# Interface edits in a minibinder against an Agenet domain-containing protein

The target is an Agenet domain-containing protein from Rosoideae.

Target sequence: MAFHSQSSFQRGDKVEICSKVEGFLGSYFEAIIVANMGTNYVVQYKNLMEEFDESVPLKETVMAGEVRPLPPDITEASVFHLGDKIDAYDLDGWWVGTISSEKNSSGRYSVFFETTGQELAYPILKLRVHQEWRNGKWVSSKKTKRNAVRC

Starting binder sequence: MEEEVYRVEDVTLTVLDDGTVEFSVNGDSVILTVDEFKDMTEAFRAFIRSVSQALEESEDEEVEDIYDYSRKLLNLFYKASRSAERREEEEQ

Predicted complex (target, then binder):
């Protein structure tokens, strides 16, 4: 009988790292699993680089609770509304925010980032529906919450 | 157990045993608590987002250089934050 962990990731799996580090809460960075160490994984980031050499992708050990699969692509989303919880792509990763305005004349939505208090405009191509990975399932949230981002 | 040092160009972050972070630029330094380092990191992230927006509106080489350098610093802050948080937890 072979045991197969439902939340176990293996070398080569594409994942997102949902940082629990203060200062980076509400972010997701794409990575690939390099090794499964049990309670931890070694990952290699897609777009974060080592400080000594920009051509070398960053590797680090992360806790299993900081790893999730890539979220499904919600291809039917064509518009966002005021108050929608979303992720905005910026700084080589996805950052949780809330739609804070209707789409403007240039086709951009204002996004409010609770962690920094900043509000910036993004085109829909830089936005995705916010999804959380809970107990092996994807859950979408439509309301802004003040709590820390869950994986 | 010992200091952990993170360096890019003229910036050095030294994570101490209790999770405090010495932030040094060209030899001038300040020591930050875990909370102060968190606040600085959040402010820096907000700054870089503004630079990223400016870069999308302009192909100004100077803005691009600022973004590239700032992005390296953000990666450094990320690594130092992980070390600082781990050490603060071990202190307890």
């Amino acid at each position: 009988m072979a045991f197969h962990s439902q939340s176990s990731f293996q070398r080569g799996d594409k994942v997102e790292i949902c940082s629990k580090v203060e200062g980076f809460l509400g972010s997701y960075f794409e990575a690939i699993i390099v090794a499964n160490m049990g309670t931890n994984y070694v990952v290699q980031y897609k777009n974060l680089m080592e400080e000594f050499d920009e051509s070398v992708p960053l590797k680090e050990t992360v806790m299993a609770g900081e790893v999730r699969p890539l979220p499904p692509d919600i291809t039917e989303a064509s518009v966002f509304h005021l108050g929608d919880k979303i992720d905005a792509y910026d700084l080589d990763g996805w950052w949780v925010g809330t739609i804070s305005s209707e789409k403007n004349s240039s086709g951009r939505y204002s996004v409010f980032f609770e962690t920094t208090g900043q509000e910036l405009a993004y085109p829909i191509l830089k936005l995705r529906v916010h999804q959380e990975w809970r107990n092996g399932k994807w859950v979408s949230s439509k309301k802004t919450k003040r709590n820390a981002v869950r994986c | 157990m010992e200091e952990e040092v993170y360096r890019v160009e003229d910036v050095t972050l030294t994570v101490l045993d209790d999770g405090t972070v010495e932030f040094s630029v060209n030899g001038d330094s300040v020591i930050l608590t875990v909370d102060e380092f968190k606040d600085m990191t959040e402010a820096f992230r907000a700054f870089i987002r503004s630079v990223s927006q400016a870069l999308e509106e302009s192909e100004d080489e100077e803005v691009e250089d600022i973004y590239d350098y700032s992005r390296k610093l953000l990666n450094l802050f990320y690594k130092a934050s992980r070390s600082a948080e781990r050490r603060e937890e071990e202190e307890q």

Every structure and outcome here reflects how a predictive model sees the interface, and none is a laboratory measurement.

## Helix 1 and the neighboring face of helix 2

Trial 1 makes the binder edits E42->P/L76->Y. E42, in helix 1, grazes target G23, T115 and T116, while L76, in helix 2, packs against target E51. Predicted binding is weaker than for the starting design, which remains the incumbent. P42 stays marginal, Y76 still meets E51, and binder R49 loses its hydrogen bond to target T116. Proline may strain the helix, although the edits are not tested apart.

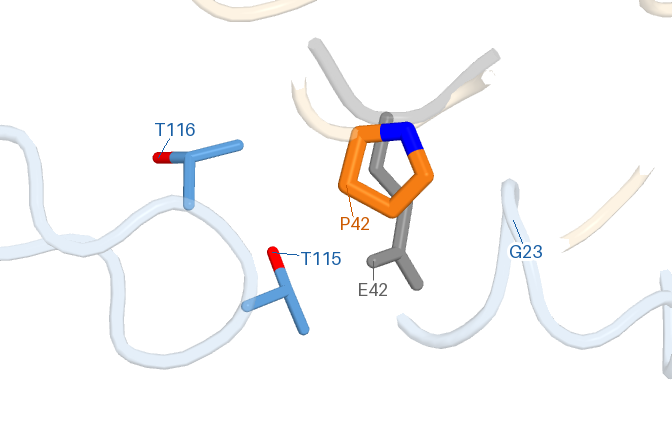
E42->P beside target G23, T115 and T116, with the old side chain in gray, the new one in orange and target residues in blue. In every panel, a dashed line is a polar contact in that particular model; the description keeps to bonds found in a majority of the models.

Trial 2 makes R49->M in helix 1. The arginine lies against target L91, W95, F113, Q118 and L120 and hydrogen-bonds to T116. This edit is expected to raise affinity greatly, and the variant becomes the incumbent. M49 packs against target D90, L91, W95 and L120, and binder R71 gains a hydrogen bond to the L91 backbone. Methionine probably suits this largely hydrophobic patch because it covers the surface without burying a charge.

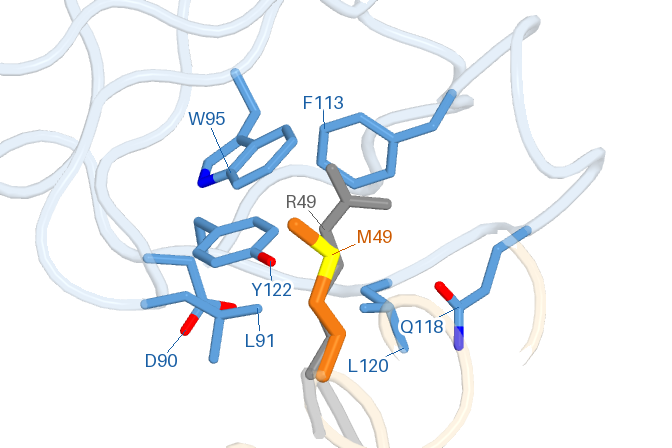
R49->M with target D90, L91, W95, F113, Q118, L120 and Y122.

Trial 3 makes L74->Y in helix 2, where the leucine rests on target F24. The edit is expected to leave the complex about as stable as before and is not kept. Y74 retains F24 and also reaches target L91 and W95. The site evidently has room for a ring, but the added contact brings no clear predicted benefit.

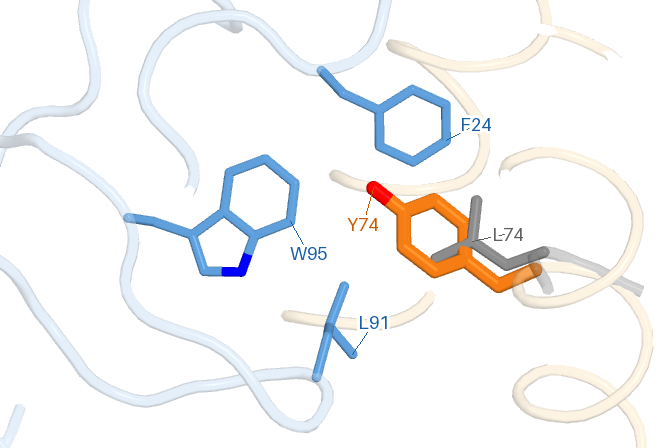
L74->Y with target F24, L91 and W95.

Trial 4 makes M49->E/Q53->V in helix 1. M49 covers the hydrophobic patch, and Q53 packs on target L120 and hydrogen-bonds to the A121 backbone. The variant is predicted to be a far weaker binder than the incumbent. E49 packs only on L120, and V53 keeps its packing but cannot form the side-chain hydrogen bond. A carboxylate beside hydrophobic residues and the acidic target D90 is a plausible cause, though either edit may contribute.

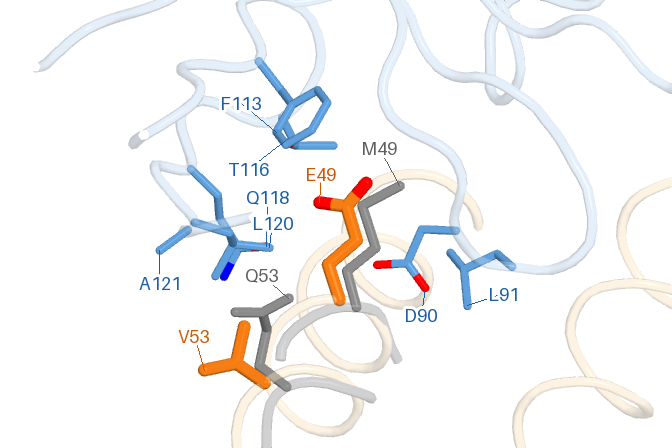
M49->E/Q53->V with target D90, L91, F113, T116, Q118, L120 and A121.

## Helix 2 and the polar contacts around the patch

Trial 5 makes R71->Y/S81->M in helix 2. R71 packs on target L91, hydrogen-bonds to its backbone and forms a salt bridge with D92, while S81 only brushes target V21. The modelled hold on the target is essentially unchanged, so the incumbent stays. Y71 packs on L91 and D92 and hydrogen-bonds to D92, and M81 lies against V21 and E22. These contacts may compensate for the lost salt bridge.

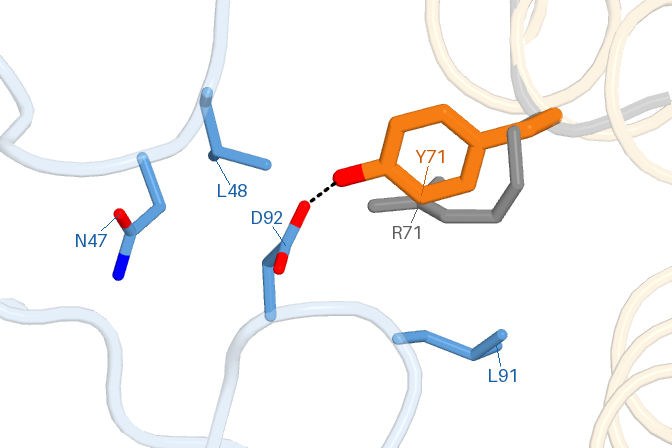
R71->Y with target N47, L48, L91 and D92.

Trial 6 makes R71->Y/R82->K. R71 engages target L91 and D92 as before, and R82, further along helix 2, packs on target V21 and E60 and forms salt bridges with E60 and E66. Predicted binding is about level with the incumbent, and neither edit is kept. Y71 again hydrogen-bonds to D92, while K82 retains V21 and the E60 bridge but loses E66. The shorter cation appears adequate in this pairing.

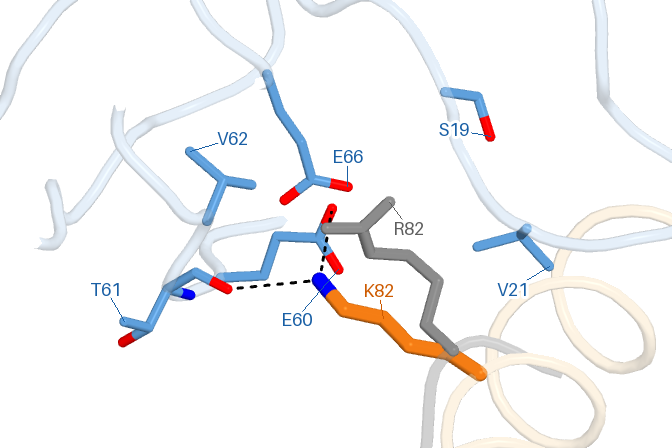
R82->K with target S19, V21, E60, T61, V62 and E66.

Trial 7 makes Q53->S/K79->D. Q53 contacts target L120 and the A121 backbone, while K79, in helix 2, forms salt bridges with target E50 and E51 and packs on E51 and L58. The pair is expected to lower affinity sharply and is discarded. S53 makes only glancing contacts, D79 places a negative charge near E51, and binder L74 loses its packing on target F24. Both the shortened side chain and the charge reversal could account for the decline.

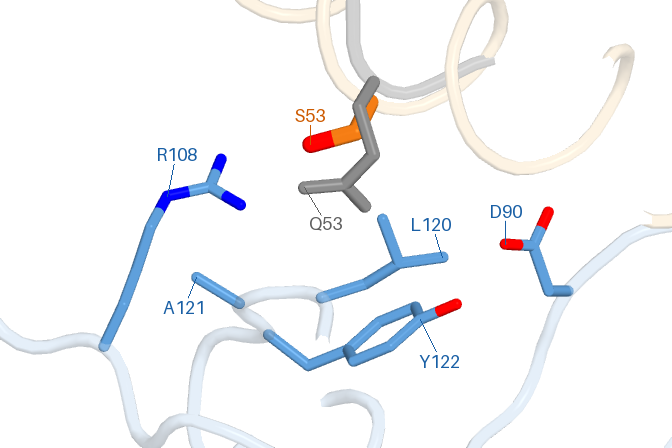
Q53->S with target D90, R108, L120, A121 and Y122.

Trial 8 makes S52->K/R82->K. S52, in helix 1, hydrogen-bonds to target D90, and R82 bridges to target E60 and E66. These edits are expected to weaken the complex and are not retained. K52 forms no salt bridge with D90 and hardly reaches it, while K82 keeps the E60 bridge and adds a hydrogen bond to the target T61 backbone. Since R82->K is tolerated in trial 6, loss of the serine's short hydrogen bond is the likelier cause.

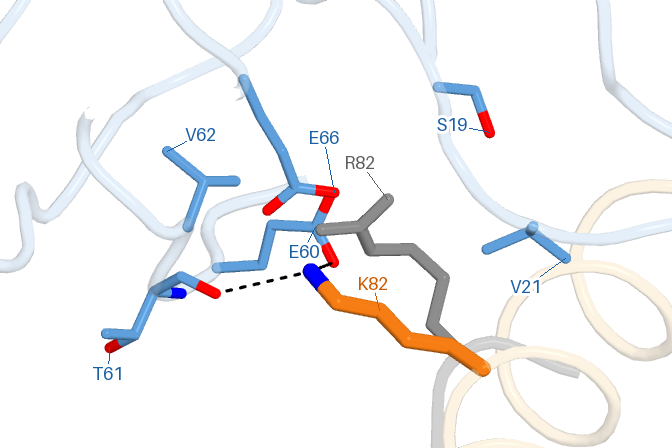
R82->K with target S19, V21, E60, T61, V62 and E66.

Trial 9 makes Y67->F/F77->E in helix 2. Y67 rests on target L91, and F77 has only slight contact with target F24. The variant is predicted to bind more weakly than the incumbent. Both positions keep much the same contacts, although binder R71 loses its packing and hydrogen bond with L91. The direct contacts do not explain the result, but replacing phenylalanine with a charged residue might disturb the binder's own packing.

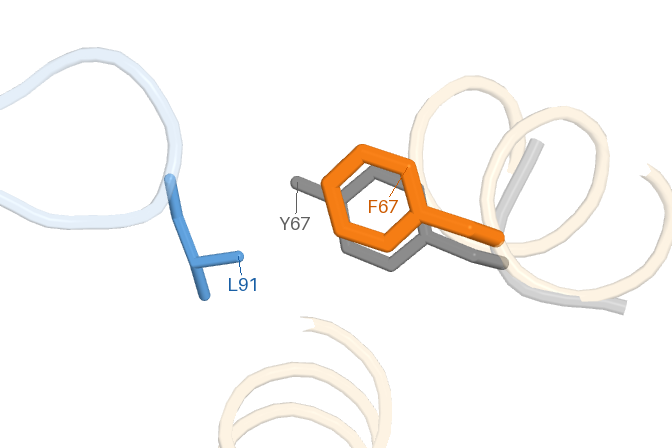
Y67->F with target L91.

## The ends and center of the helix 1 face

Trial 10 makes K38->Y in helix 1, where the lysine packs against target E22. The predicted grip on the target is about the same, and the edit is set aside. Y38 also packs against E22, suggesting that a positive charge matters little here.

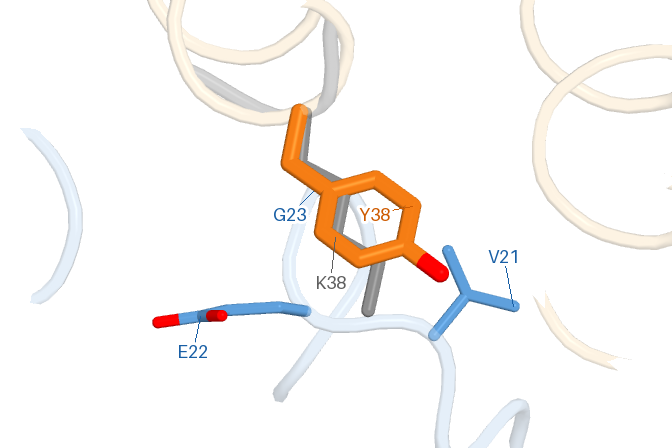
K38->Y with target V21, E22 and G23.

Trial 11 makes E56->D toward the other end of helix 1, where the glutamate forms a salt bridge with target R108. Predicted binding is essentially unchanged, and the incumbent stands. D56 preserves the bridge, which apparently tolerates a shorter acid.

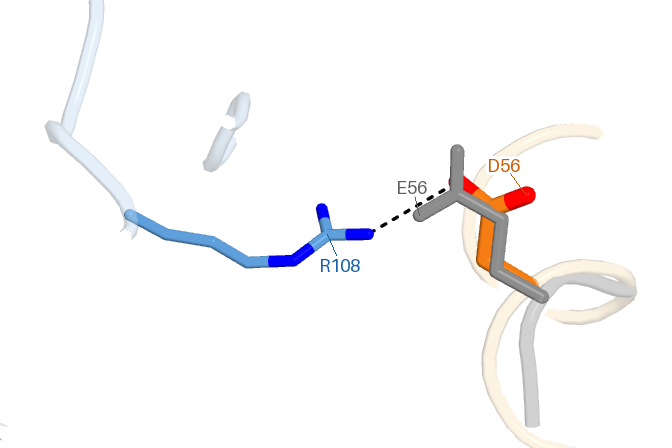
E56->D with target R108.

Trial 12 makes M49->K/K72->R. M49 packs on target D90, L91, W95 and L120, while K72, in helix 2, packs and forms a salt bridge with target E54. The edits are expected to reduce affinity greatly and are dropped. R72 preserves the E54 contacts and K49 still reaches L91, W95 and L120, but binder R71 loses its contacts with L91. The charge at position 49 is the main suspect, since designs with arginine, glutamate or lysine there all fare far worse than their methionine counterparts.

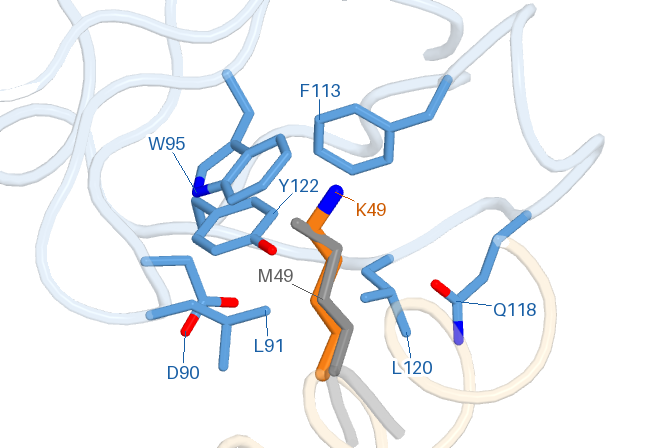
M49->K with target D90, L91, W95, F113, Q118, L120 and Y122.

Trial 13 makes R45->H/A46->Q in helix 1. R45 packs on target W95 and hydrogen-bonds to T115 and the G23 backbone. A46 packs on target T116, and its backbone hydrogen-bonds to Q118. The pair is expected to weaken the complex severely and is not kept. H45 packs on W95 and T116 but makes neither hydrogen bond, whereas Q46 retains the alanine's contacts and adds packing on Q118. Histidine probably lacks the reach to link the two target loops, although the added bulk at 46 may also matter.

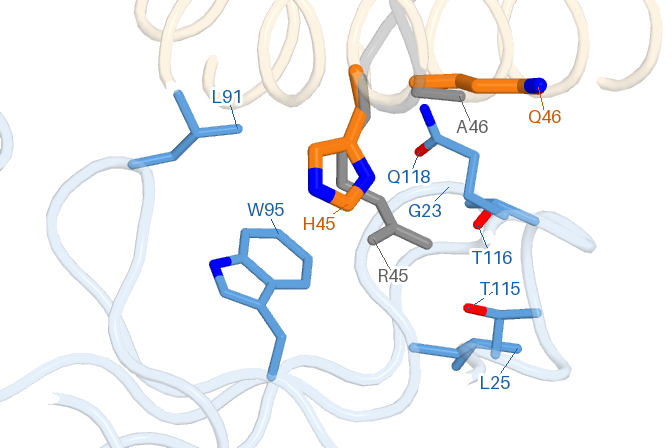
R45->H/A46->Q with target G23, L25, L91, W95, T115, T116 and Q118.

## The rim of the interface

Trial 14 makes E56->R/R82->K. E56 pairs with target R108, and R82 with target E60 and E66. The variant is predicted to be a stronger binder and becomes the incumbent, carrying both edits forward. R56 forms a salt bridge with target D90, packs on Y122 and hydrogen-bonds to the A121 backbone, while its own backbone bonds to R108. K82 keeps E60 and bonds to the T61 backbone. Because earlier variants with R82->K show no gain, the new contacts of R56 are the likelier source, though that edit is never tested alone.

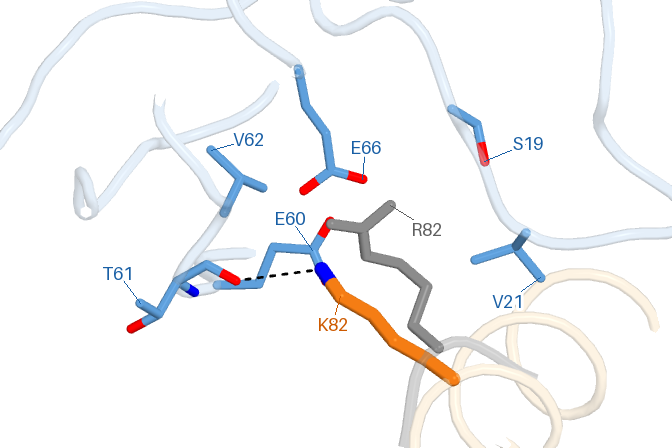
R82->K with target S19, V21, E60, T61, V62 and E66.

Trial 15 makes K38->G/L76->I. K38 packs against target E22, and L76 against target E51. The modelled hold on the target tightens, and both edits are kept. G38 has almost no contact with E22, I76 still packs on E51, and binder R71 loses its packing on target L91 and D92. These contacts do not explain the gain, and neither edit can be credited separately.

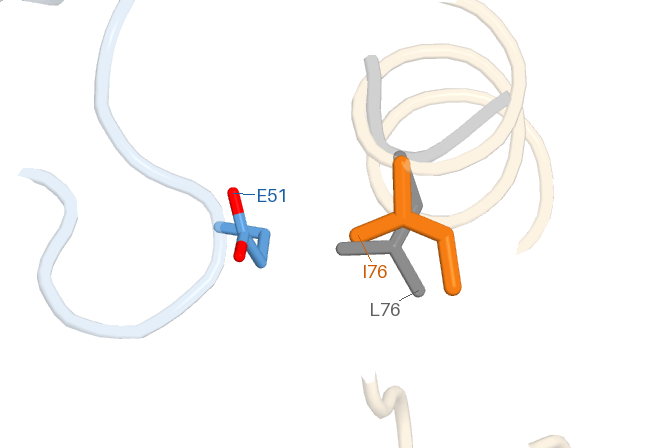
L76->I with target E51.

## The resulting complex

The best design overall comes from trial 15 and carries K38->G/R49->M/E56->R/L76->I/R82->K. It is predicted to bind far better than the starting design, and its interface is modelled with confidence.

Final binder sequence: MEEEVYRVEDVTLTVLDDGTVEFSVNGDSVILTVDEFGDMTEAFRAFIMSVSQALRESEDEEVEDIYDYSRKLLNIFYKASKSAERREEEEQ

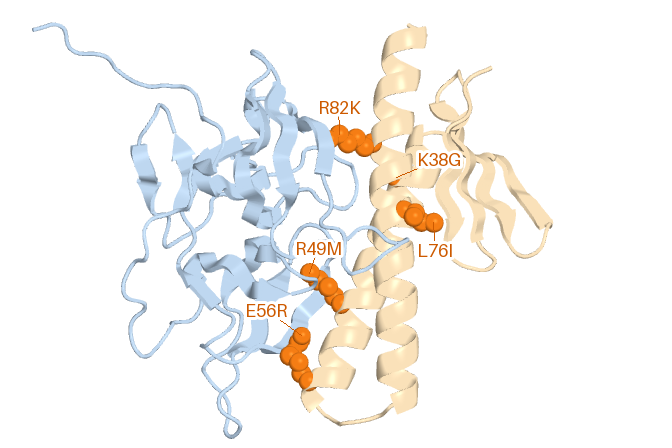
The whole final complex, with the target in pale blue, the binder in pale orange and side chains that differ from the start as orange spheres.

## What the target favors

The predictions most clearly favor an uncharged, hydrophobic side chain, here methionine, at binder position 49, against target L91, W95 and L120. Around it they favor side chains with suitable reach for polar partners: R45 for target G23 and T115, S52 for D90, Q53 for the A121 backbone, and R56 for D90 and Y122. Along helix 2, the favored designs keep cations at 72, 79 and 82 facing target E54, E50, E51 and E60, and leucine or tyrosine at 74 against F24. Positions 38 and 71 appear more permissive.

The predictions argue against either charge at 49. Less certainly, because the evidence comes from paired edits, they also disfavor proline at 42, shorter side chains at 45 or 53, lysine at 52, and acids at 77 or 79. Added contact alone, as with tyrosine at 74, does not ensure better predicted binding.